# Fitting a minibinder to a halobacterial GIY-YIG protein

This site on a GIY-YIG domain-containing protein from Halobacteria posed a mixed chemical problem. Flexible, positively charged arginines lay beside histidine and tryptophan rings and loops with exposed backbone, and a helical binder of 63 residues had to accommodate them all on one face. Every structure and outcome here reflects a computational model's view of the interface, not a laboratory measurement.

Target sequence: MGGTYVLVLEVDRETTIEVGALGELSFAAGAYAYVGSAFGPGGFSRVERHGELARGERDARHWHVDYLLGNPATTIETVARFPEQDRECELAARLPGEPVEAFGASDCDCPAHLLSAPDGETEPVLETLRAAGGSFDAG

Starting binder: QSRERWIKNVEEDSRNLIVLTREILELIRRGEAGSEEWLELVDMYGDFHKMLIRNIELVAASQ

In silico complex, binder last:
């Protein structure tokens, strides 16, 4: 099963990360939202790979988000899933906060896939995802 | 500027495709073709291939 998903991330301290060919990017401490799609044959197994990166269980880096996830200051707070719904650009436009412009935008027409939450706060992101009908892990 | 960034993206996408090919072939060698991990790598390959084509088009359009 696949669909659209949003990773709700927490960066626990200001950090600078080498993000592939983008070079060094600075990330303020706080919450972030990453919007992805998982419509290939593996479905939501892509989310499991994200979890492995965040736990330090996988070394390969391909996506820009892989470098952020593999950073020791980053944790995945929760994941919102939208099964069988193609809502990547809608959710990217709907989520509150500031887009991280260079991050992952080259493969679609929507403005950004990673947003920094307003004032670094997680709750506005969660409220938007609940209102959009997201299915949360353990939540 | 934008043109130089797109050129760097083409080079990065190409490098990712090479590495993904190696990873996909390694799982085949281990008898893991069709596994969840193998399917995710193949999905990623498809995505990077589309991005490579798009970035090449952007470079060409930036003449």
């Amino acid at each position: 099963m696949g669909g659209t998903y949003v990773l709700v991330l927490e960066v626990d301290r200001e950090t600078t990360i080498e993000v592939g060919a983008l070079g060094e990017l600075s990330f303020a401490a706080g919450a972030y939202a990453y919007v992805g799609s998982a419509f290939g044959p593996g479905g939501f197994s892509r989310v499991e790979r994200h979890g492995e990166l965040a736990r330090g269980e996988r070394d390969a880096r391909h996506w820009h988000v892989d470098y952020l996830l593999g950073n020791p200051a980053t944790t995945i707070e929760t994941v919102a899933r939208f099964p069988e719904q193609d809502r990547e650009c809608e959710l990217a436009a709907r989520l509150p906060g500031e887009p991280v412009e260079a991050f992952g935008a080259s493969d679609c027409d929507c403005p950004a896939h990673l947003l920094s939450a307003p004032d670094g706060e997680t709750e506005p992101v969660l409220e938007t995802l609940r209102a959009a009908g997201g299915s949360f892990d353990a939540g | 500027q934008s043109r130089e960034r797109w050129i760097k993206n083409v080079e990065e996408d190409s490098r990712n495709l090479i590495v993904l090919t190696r990873e996909i072939l390694e799982l085949i060698r281990r008898g893991e073709a069709g596994s969840e991990e193998w399917l995710e790598l193949v999905d990623m390959y498809g995505d990077f291939h589309k991005m490579l084509i798009r970035n090449i088009e952007l470079v060409a359009a930036s003449q």

All substitutions were in the binder. Each design was built on and compared with the baseline, meaning the best design so far.

## Isoleucine in place of Glu12, lysine in place of Glu37

Glu12, in the first helix, lay against the target's Ala21 and hydrogen-bonded to its backbone. Glu37, in the second, formed a salt bridge with target Arg58. The predicted effect of replacing both was strongly negative, and no reliable binding arrangement emerged. Isoleucine's side chain cannot hydrogen-bond, and lysine may have repelled the arginine, so either could have contributed.

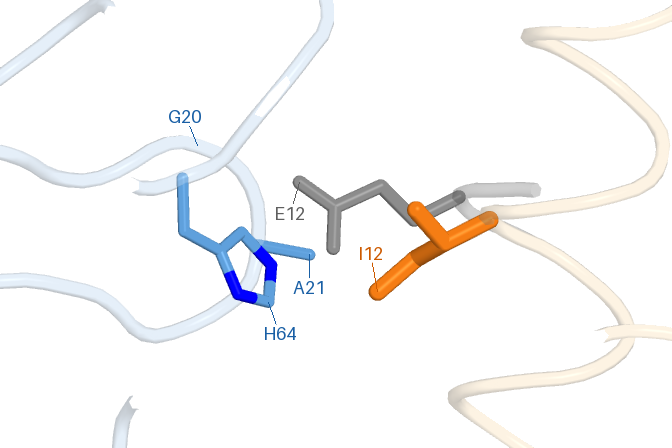
Isoleucine (orange) in place of Glu12 (gray), with target Gly20, Ala21 and His64 in blue. In every panel, a dashed line is a polar contact in that particular model; the discussion ignores those that don't recur across predictions.

## Aspartate in place of Arg5, tyrosine in place of Leu20

In the first helix, Arg5 had no consistent partner, while Leu20 rested against the target's His62. This design was predicted to bind more weakly, and its position on the target was uncertain. Tyrosine may have crowded the histidine, although the charge reversal at position 5 could also have mattered.

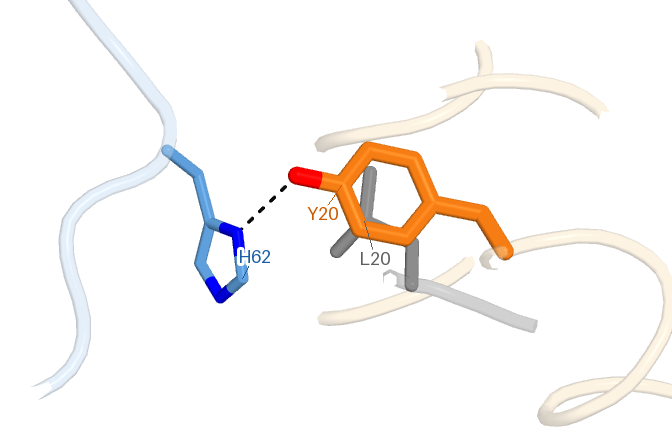
Tyrosine in place of Leu20, beside target His62.

## Lysine in place of Glu12

Glu12, with its hydrogen bond to the backbone of target Ala21, was now replaced alone. Predicted binding became much weaker, with no dependable placement of the binder. Lysine reverses the charge and cannot accept a hydrogen bond as a carboxylate does, so it probably could not fill glutamate's role at this loop.

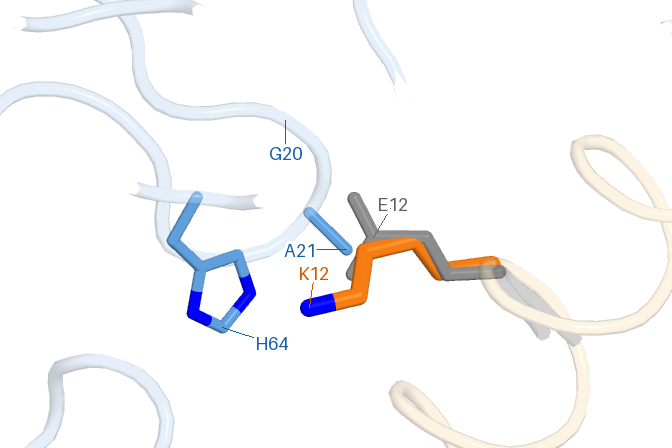
Lysine in place of Glu12, overlaid on the baseline's pose near target Gly20, Ala21 and His64.

## Leucine in place of Glu12

The same glutamate beside target Ala21 gave way to an uncharged, hydrophobic side chain. The predicted effect was negative, though less so than with lysine, and the complex was again poorly defined. Since no positive charge had been added, the loss suggested that glutamate's own polar chemistry was valuable.

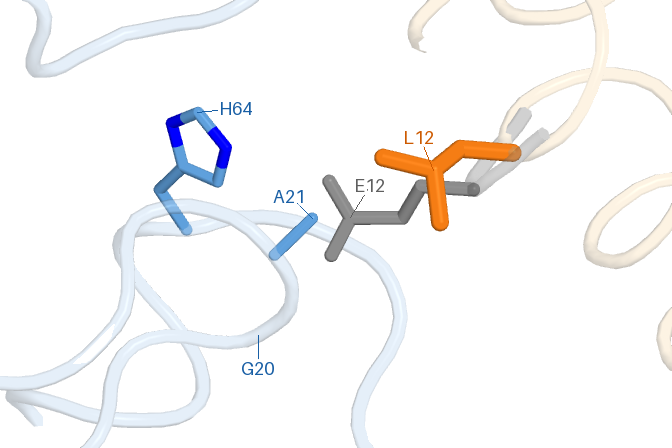
Leucine in place of Glu12, with target Gly20, Ala21 and His64.

## Serine in place of Glu40

Glu40, in the second helix, lay along the target's Arg46 and formed a salt bridge with it. With serine, predicted binding was essentially unchanged, and the baseline stood. The small side chain only grazed target Ser45, Arg46 and Arg49. This salt bridge seemed dispensable, perhaps because the binder's Asp47 also paired with that arginine.

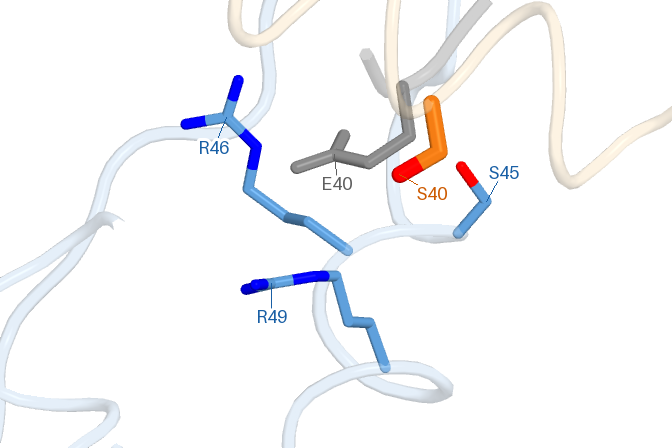
Serine in place of Glu40, with target Ser45, Arg46 and Arg49.

## Serine in place of Asn16

Asn16, in the first helix, sat against the target's His62 and hydrogen-bonded to it. The serine design was predicted to bind more tightly and became the baseline. Serine kept both interactions, while the binder's Met51 lost contact with target Asp107. A shorter side chain may have made the same bond with less strain, but the contacts alone did not explain the gain.

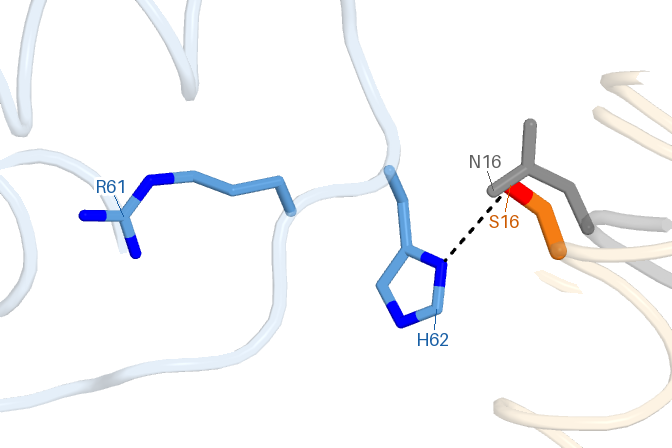
Serine in place of Asn16, beside target Arg61 and His62.

## Glutamine in place of Glu37, glycine in place of Glu40

Both second-helix acids formed salt bridges, Glu37 with target Arg58 and Glu40 with target Arg46. Glu40 also touched target Arg49. Together the substitutions had a large negative predicted effect and left no convincing complex. Serine had been tolerated at position 40, so likelier causes were the lost charge at 37, glycine's tendency to loosen a helix, or both.

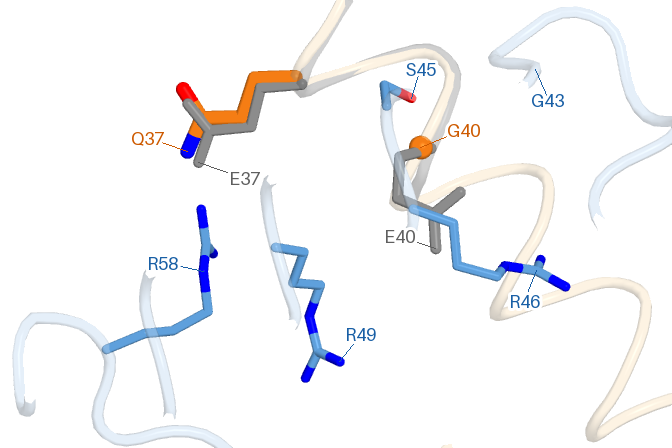
Glutamine and glycine in place of Glu37 and Glu40, overlaid on the baseline's pose near target Arg46, Arg49 and Arg58.

## Glutamate in place of Asp47

Asp47, in the second helix, paired with the target's Arg46 and leaned on its Trp63. Lengthening it by one carbon had a positive predicted effect, and glutamate was carried forward.

Both contacts survived, and others shifted. The binder's Glu23 and Asp43 gained salt bridges to target Arg58 and Arg46, respectively. Asp43 lost its contact with target Gly40 and its hydrogen bond to the backbone of target Gly42, while binder Glu37 approached the like-charged target Glu52. The extra reach may have let the binder settle into better overall charge pairing.

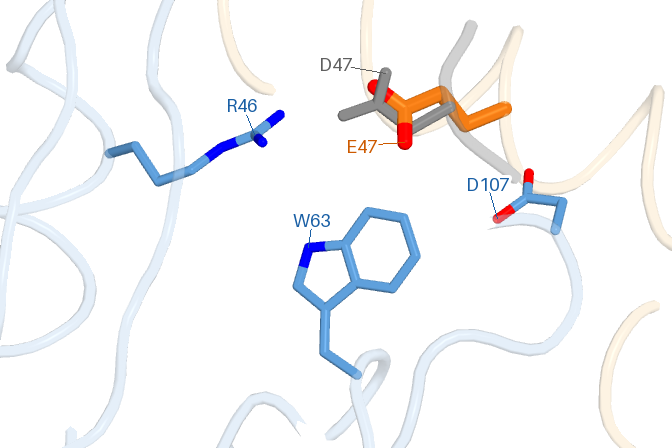
Glutamate in place of Asp47, with target Arg46, Trp63 and Asp107.

## Lysine in place of Glu23

From the first helix, Glu23 now made a salt bridge to target Arg58 and a hydrogen bond to target His62. The lysine design was predicted to bind far more weakly and could not be placed reliably. The reversal probably turned attraction to the arginine into repulsion and disturbed the histidine bond too.

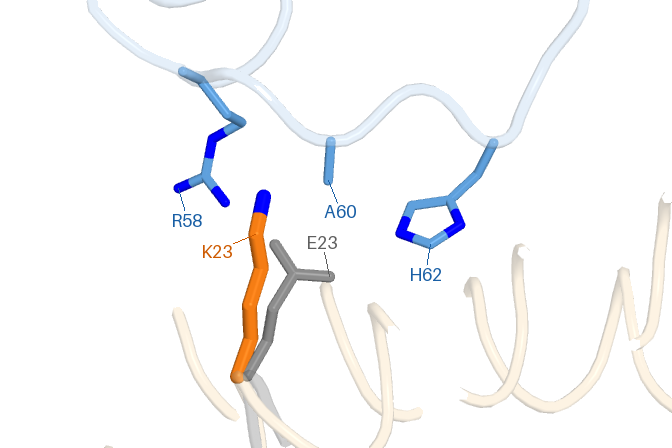
Lysine in place of Glu23, overlaid on the baseline's pose near target Arg58, Ala60 and His62.

## Alanine in place of Glu36, tryptophan in place of Glu47

In the second helix, Glu36 hydrogen-bonded through its backbone to target Ser45, while Glu47 paired with target Arg46 and touched target Trp63. The predicted effect was positive, and both substitutions entered the baseline.

Alanine kept the backbone bond, which needs no particular side chain. Tryptophan gave up the salt bridge but stayed against Trp63. Its broad ring may have repaid that loss, especially with binder Glu40 and Asp43 still serving the arginine. Alanine also favors helices, so the credit could not be assigned to either alone.

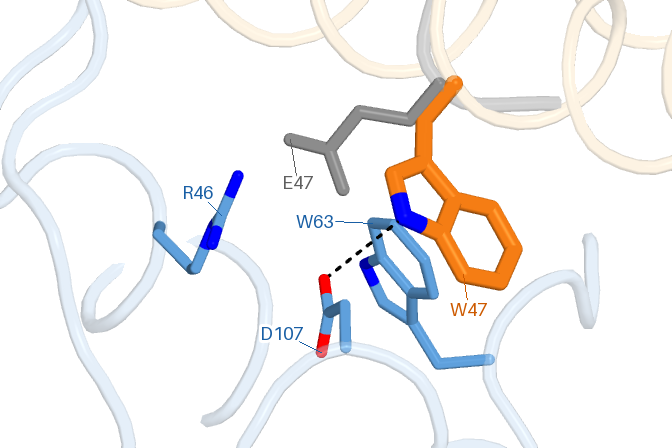
Tryptophan in place of Glu47, with target Arg46, Trp63 and Asp107.

## Leucine in place of Asn9, valine in place of Leu39

Asn9, in the first helix, only brushed target Ala21, and Leu39, in the second, rested on target Pro41. Predicted binding weakened. Leu9 now sat against the alanine and Val39 still met the proline, so the contacts offered no clear cause. Valine's shorter reach and poorer fit to helices were possible factors.

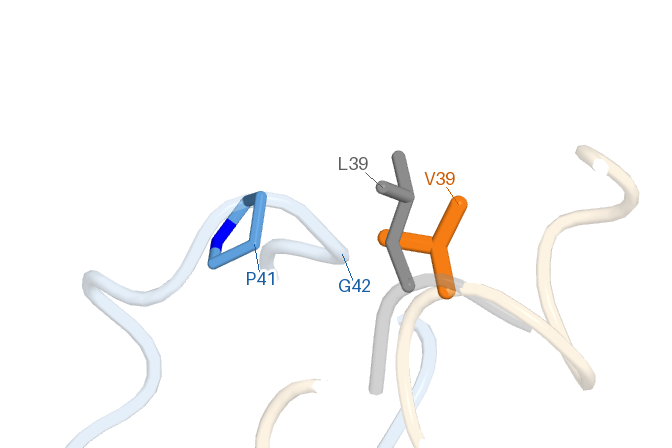
Valine in place of Leu39, beside target Pro41 and Gly42.

## Arginine in place of Glu12, lysine in place of Arg54

Glu12 lay against target Gly20 and Ala21, bonding to the latter's backbone, while Arg54 in the second helix scarcely reached target Ser106. For this pair the predicted effect was negative. Arg12 kept only the packing against Ala21, and Lys54 had no lasting partner. Losing glutamate's hydrogen bond was a plausible cause, consistent with the other replacements at 12, though it was not isolated here.

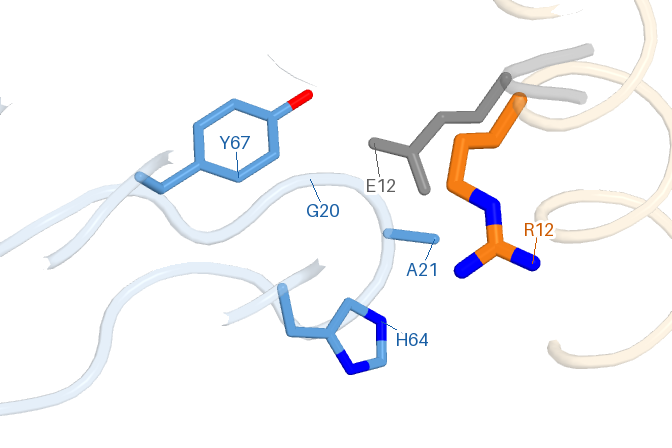
Arginine in place of Glu12, with target Gly20, Ala21, His64 and Tyr67.

## Glycine in place of Glu23, serine in place of Phe48

Glu23 engaged the target's Arg58 and His62, and Phe48, in the second helix, covered its His62 and Trp63. Much weaker binding was predicted, with no trustworthy arrangement of the two chains. The pair probably stripped support from the histidine on both helices, and glycine may also have destabilized the first.

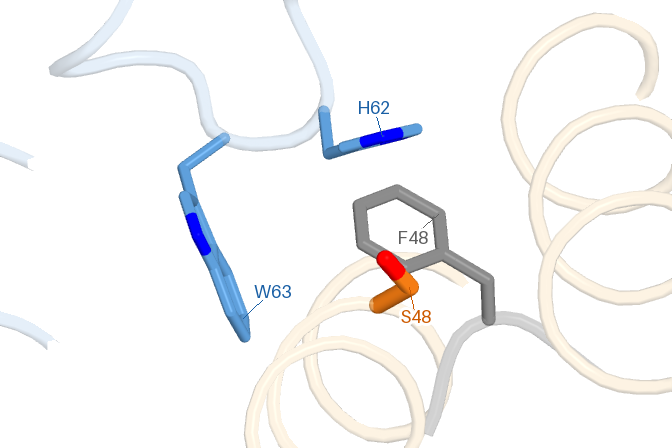
Serine in place of Phe48, beside target His62 and Trp63.

## Phenylalanine in place of Leu39

Leu39, the neighbor of target Pro41, was exchanged for an aromatic residue. This had a negative predicted effect, although phenylalanine still lay against the proline. Taken with the valine design, it hinted that leucine's shape mattered beyond simple hydrophobicity.

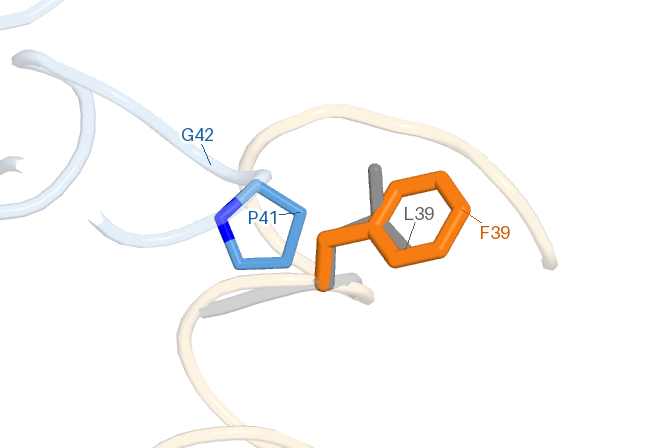
Phenylalanine in place of Leu39, beside target Pro41 and Gly42.

## Tyrosine in place of Glu23

Here a neutral ring replaced the acid that linked target Arg58 and His62. The design was predicted to bind much more weakly, and its docking was unresolved. Tyrosine can hydrogen-bond but offers no negative charge, so all three replacements at 23 pointed toward a need for the carboxylate.

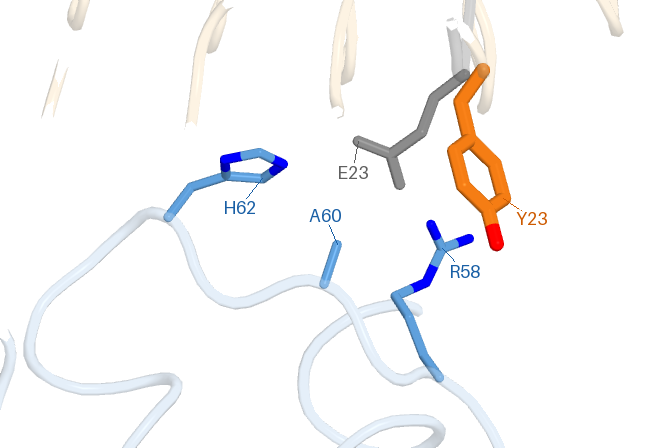
Tyrosine in place of Glu23, overlaid on the baseline's pose near target Arg58, Ala60 and His62.

## Aspartate in place of Glu40, isoleucine in place of Phe48

Glu40 paired with target Arg46, and Phe48 touched target His62 and Trp63. The predicted effect was roughly neutral, so the baseline was retained. Asp40 preserved the packing and salt bridge, whereas Ile48 reached only the tryptophan. Position 48 apparently tolerated a nonaromatic hydrophobic residue, although opposing effects could have cancelled.

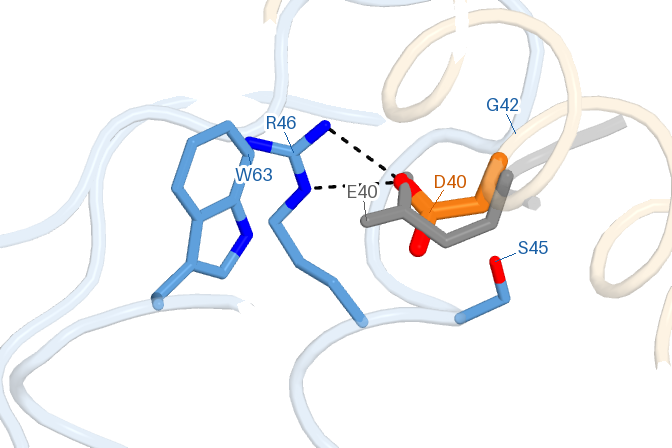
Aspartate in place of Glu40, with target Gly42, Ser45, Arg46 and Trp63.

## Methionine in place of Asn9, tyrosine in place of Leu20

Asn9 made only glancing contact with target Ala21, while Leu20 sat against target His62. Predicted binding fell sharply, and no well-defined complex formed. Both designs containing Tyr20 had now lost ground, suggesting too little room beside the histidine, though neither tested tyrosine alone.

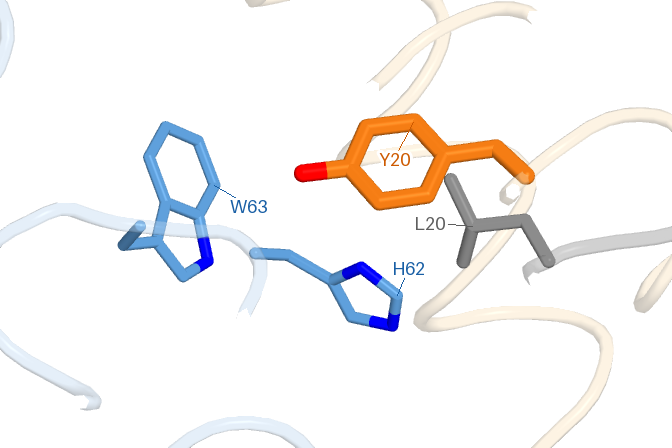
Tyrosine in place of Leu20, beside target His62 and Trp63.

## Glutamine in place of Arg5, aspartate in place of Glu40

In this baseline Arg5 skimmed target Ala21 and Leu22, and Glu40 still paired with target Arg46. Tighter binding was predicted, and both substitutions were kept. Gln5 formed a hydrogen bond to the backbone of target Ala21, while Asp40 maintained the arginine contacts. The new bond was an appealing explanation, but a contribution from the shorter acid could not be excluded.

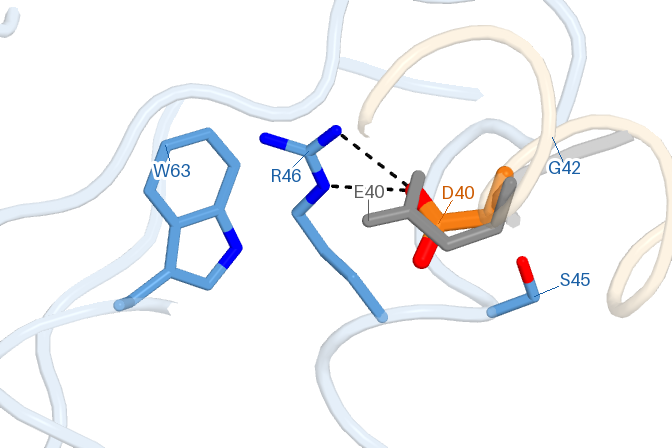
Aspartate in place of Glu40, near target Gly42, Ser45, Arg46 and Trp63.

## Proline in place of Arg15

Arg15, in the first helix, hydrogen-bonded to target Tyr67 and the backbone of target Arg61. The predicted effect of proline was strongly negative. It made no persistent target contact, and the binder's Gln5 also lost its bond to target Ala21. Proline lacks the backbone NH that a helix relies on, so it probably distorted the helix besides removing arginine's bonds.

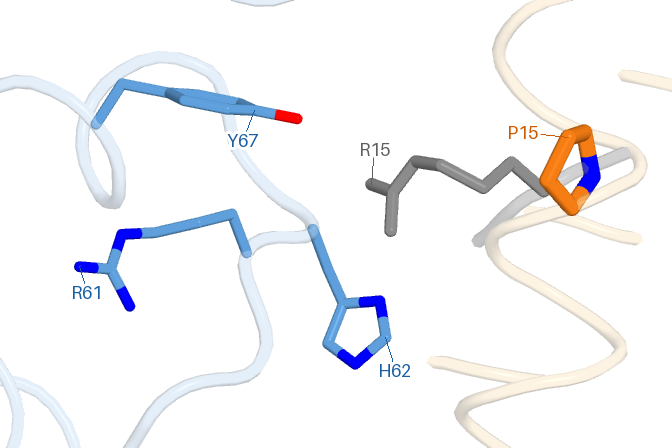
Proline in place of Arg15, with target Arg61, His62 and Tyr67.

## The resulting binder and what the target wants

The best design was the one that introduced Gln5 and Asp40, having inherited Ser16, Ala36 and Trp47. It was predicted to bind far more tightly than the start, with a confidently modelled interface.

Final sequence: QSREQWIKNVEEDSRSLIVLTREILELIRRGEAGSAEWLDLVDMYGWFHKMLIRNIELVAASQ

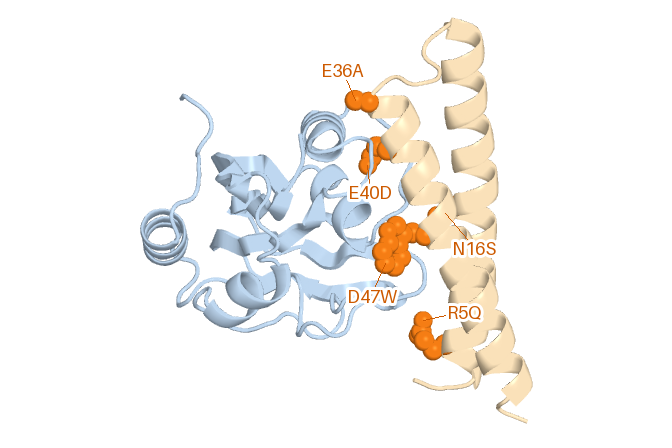
The final complex, with the target pale blue, the binder pale orange and side chains that differ from the start as orange spheres.

On the first helix, the predictions favored specific polar partners. Gln5 bonded to the backbone of target Ala21, and Glu12 lay against target Gly20 and Ala21, hydrogen-bonding in the final model to target Tyr67. Arg15 linked target Arg61 and Tyr67. Around target His62, the preferred set was a small polar Ser16, aliphatic Val19 and Leu20, and an acidic Glu23 that also reached target Arg58.

On the second helix, they favored hydrophobic packing alongside acids. Leu39 suited target Pro41, while Met44, Trp47 and Phe48 gathered around target Trp63, with Trp47 also touching target Asp107. Glu37 paired with target Arg58, and Asp40 and Asp43 with target Arg46, although position 40 had tolerated serine. Ala36 reached target Ser45 through its backbone. Val19, Asp43 and Met44 were never varied, so their roles rested on modelled contacts alone.

The predictions argued against removing the acids at 12 and 23, putting proline at 15 or placing phenylalanine at 39. With less certainty, because these substitutions came in pairs, they also disfavored tyrosine at 20, loss of the acid at 37, valine at 39, glycine at 40 and serine at 48.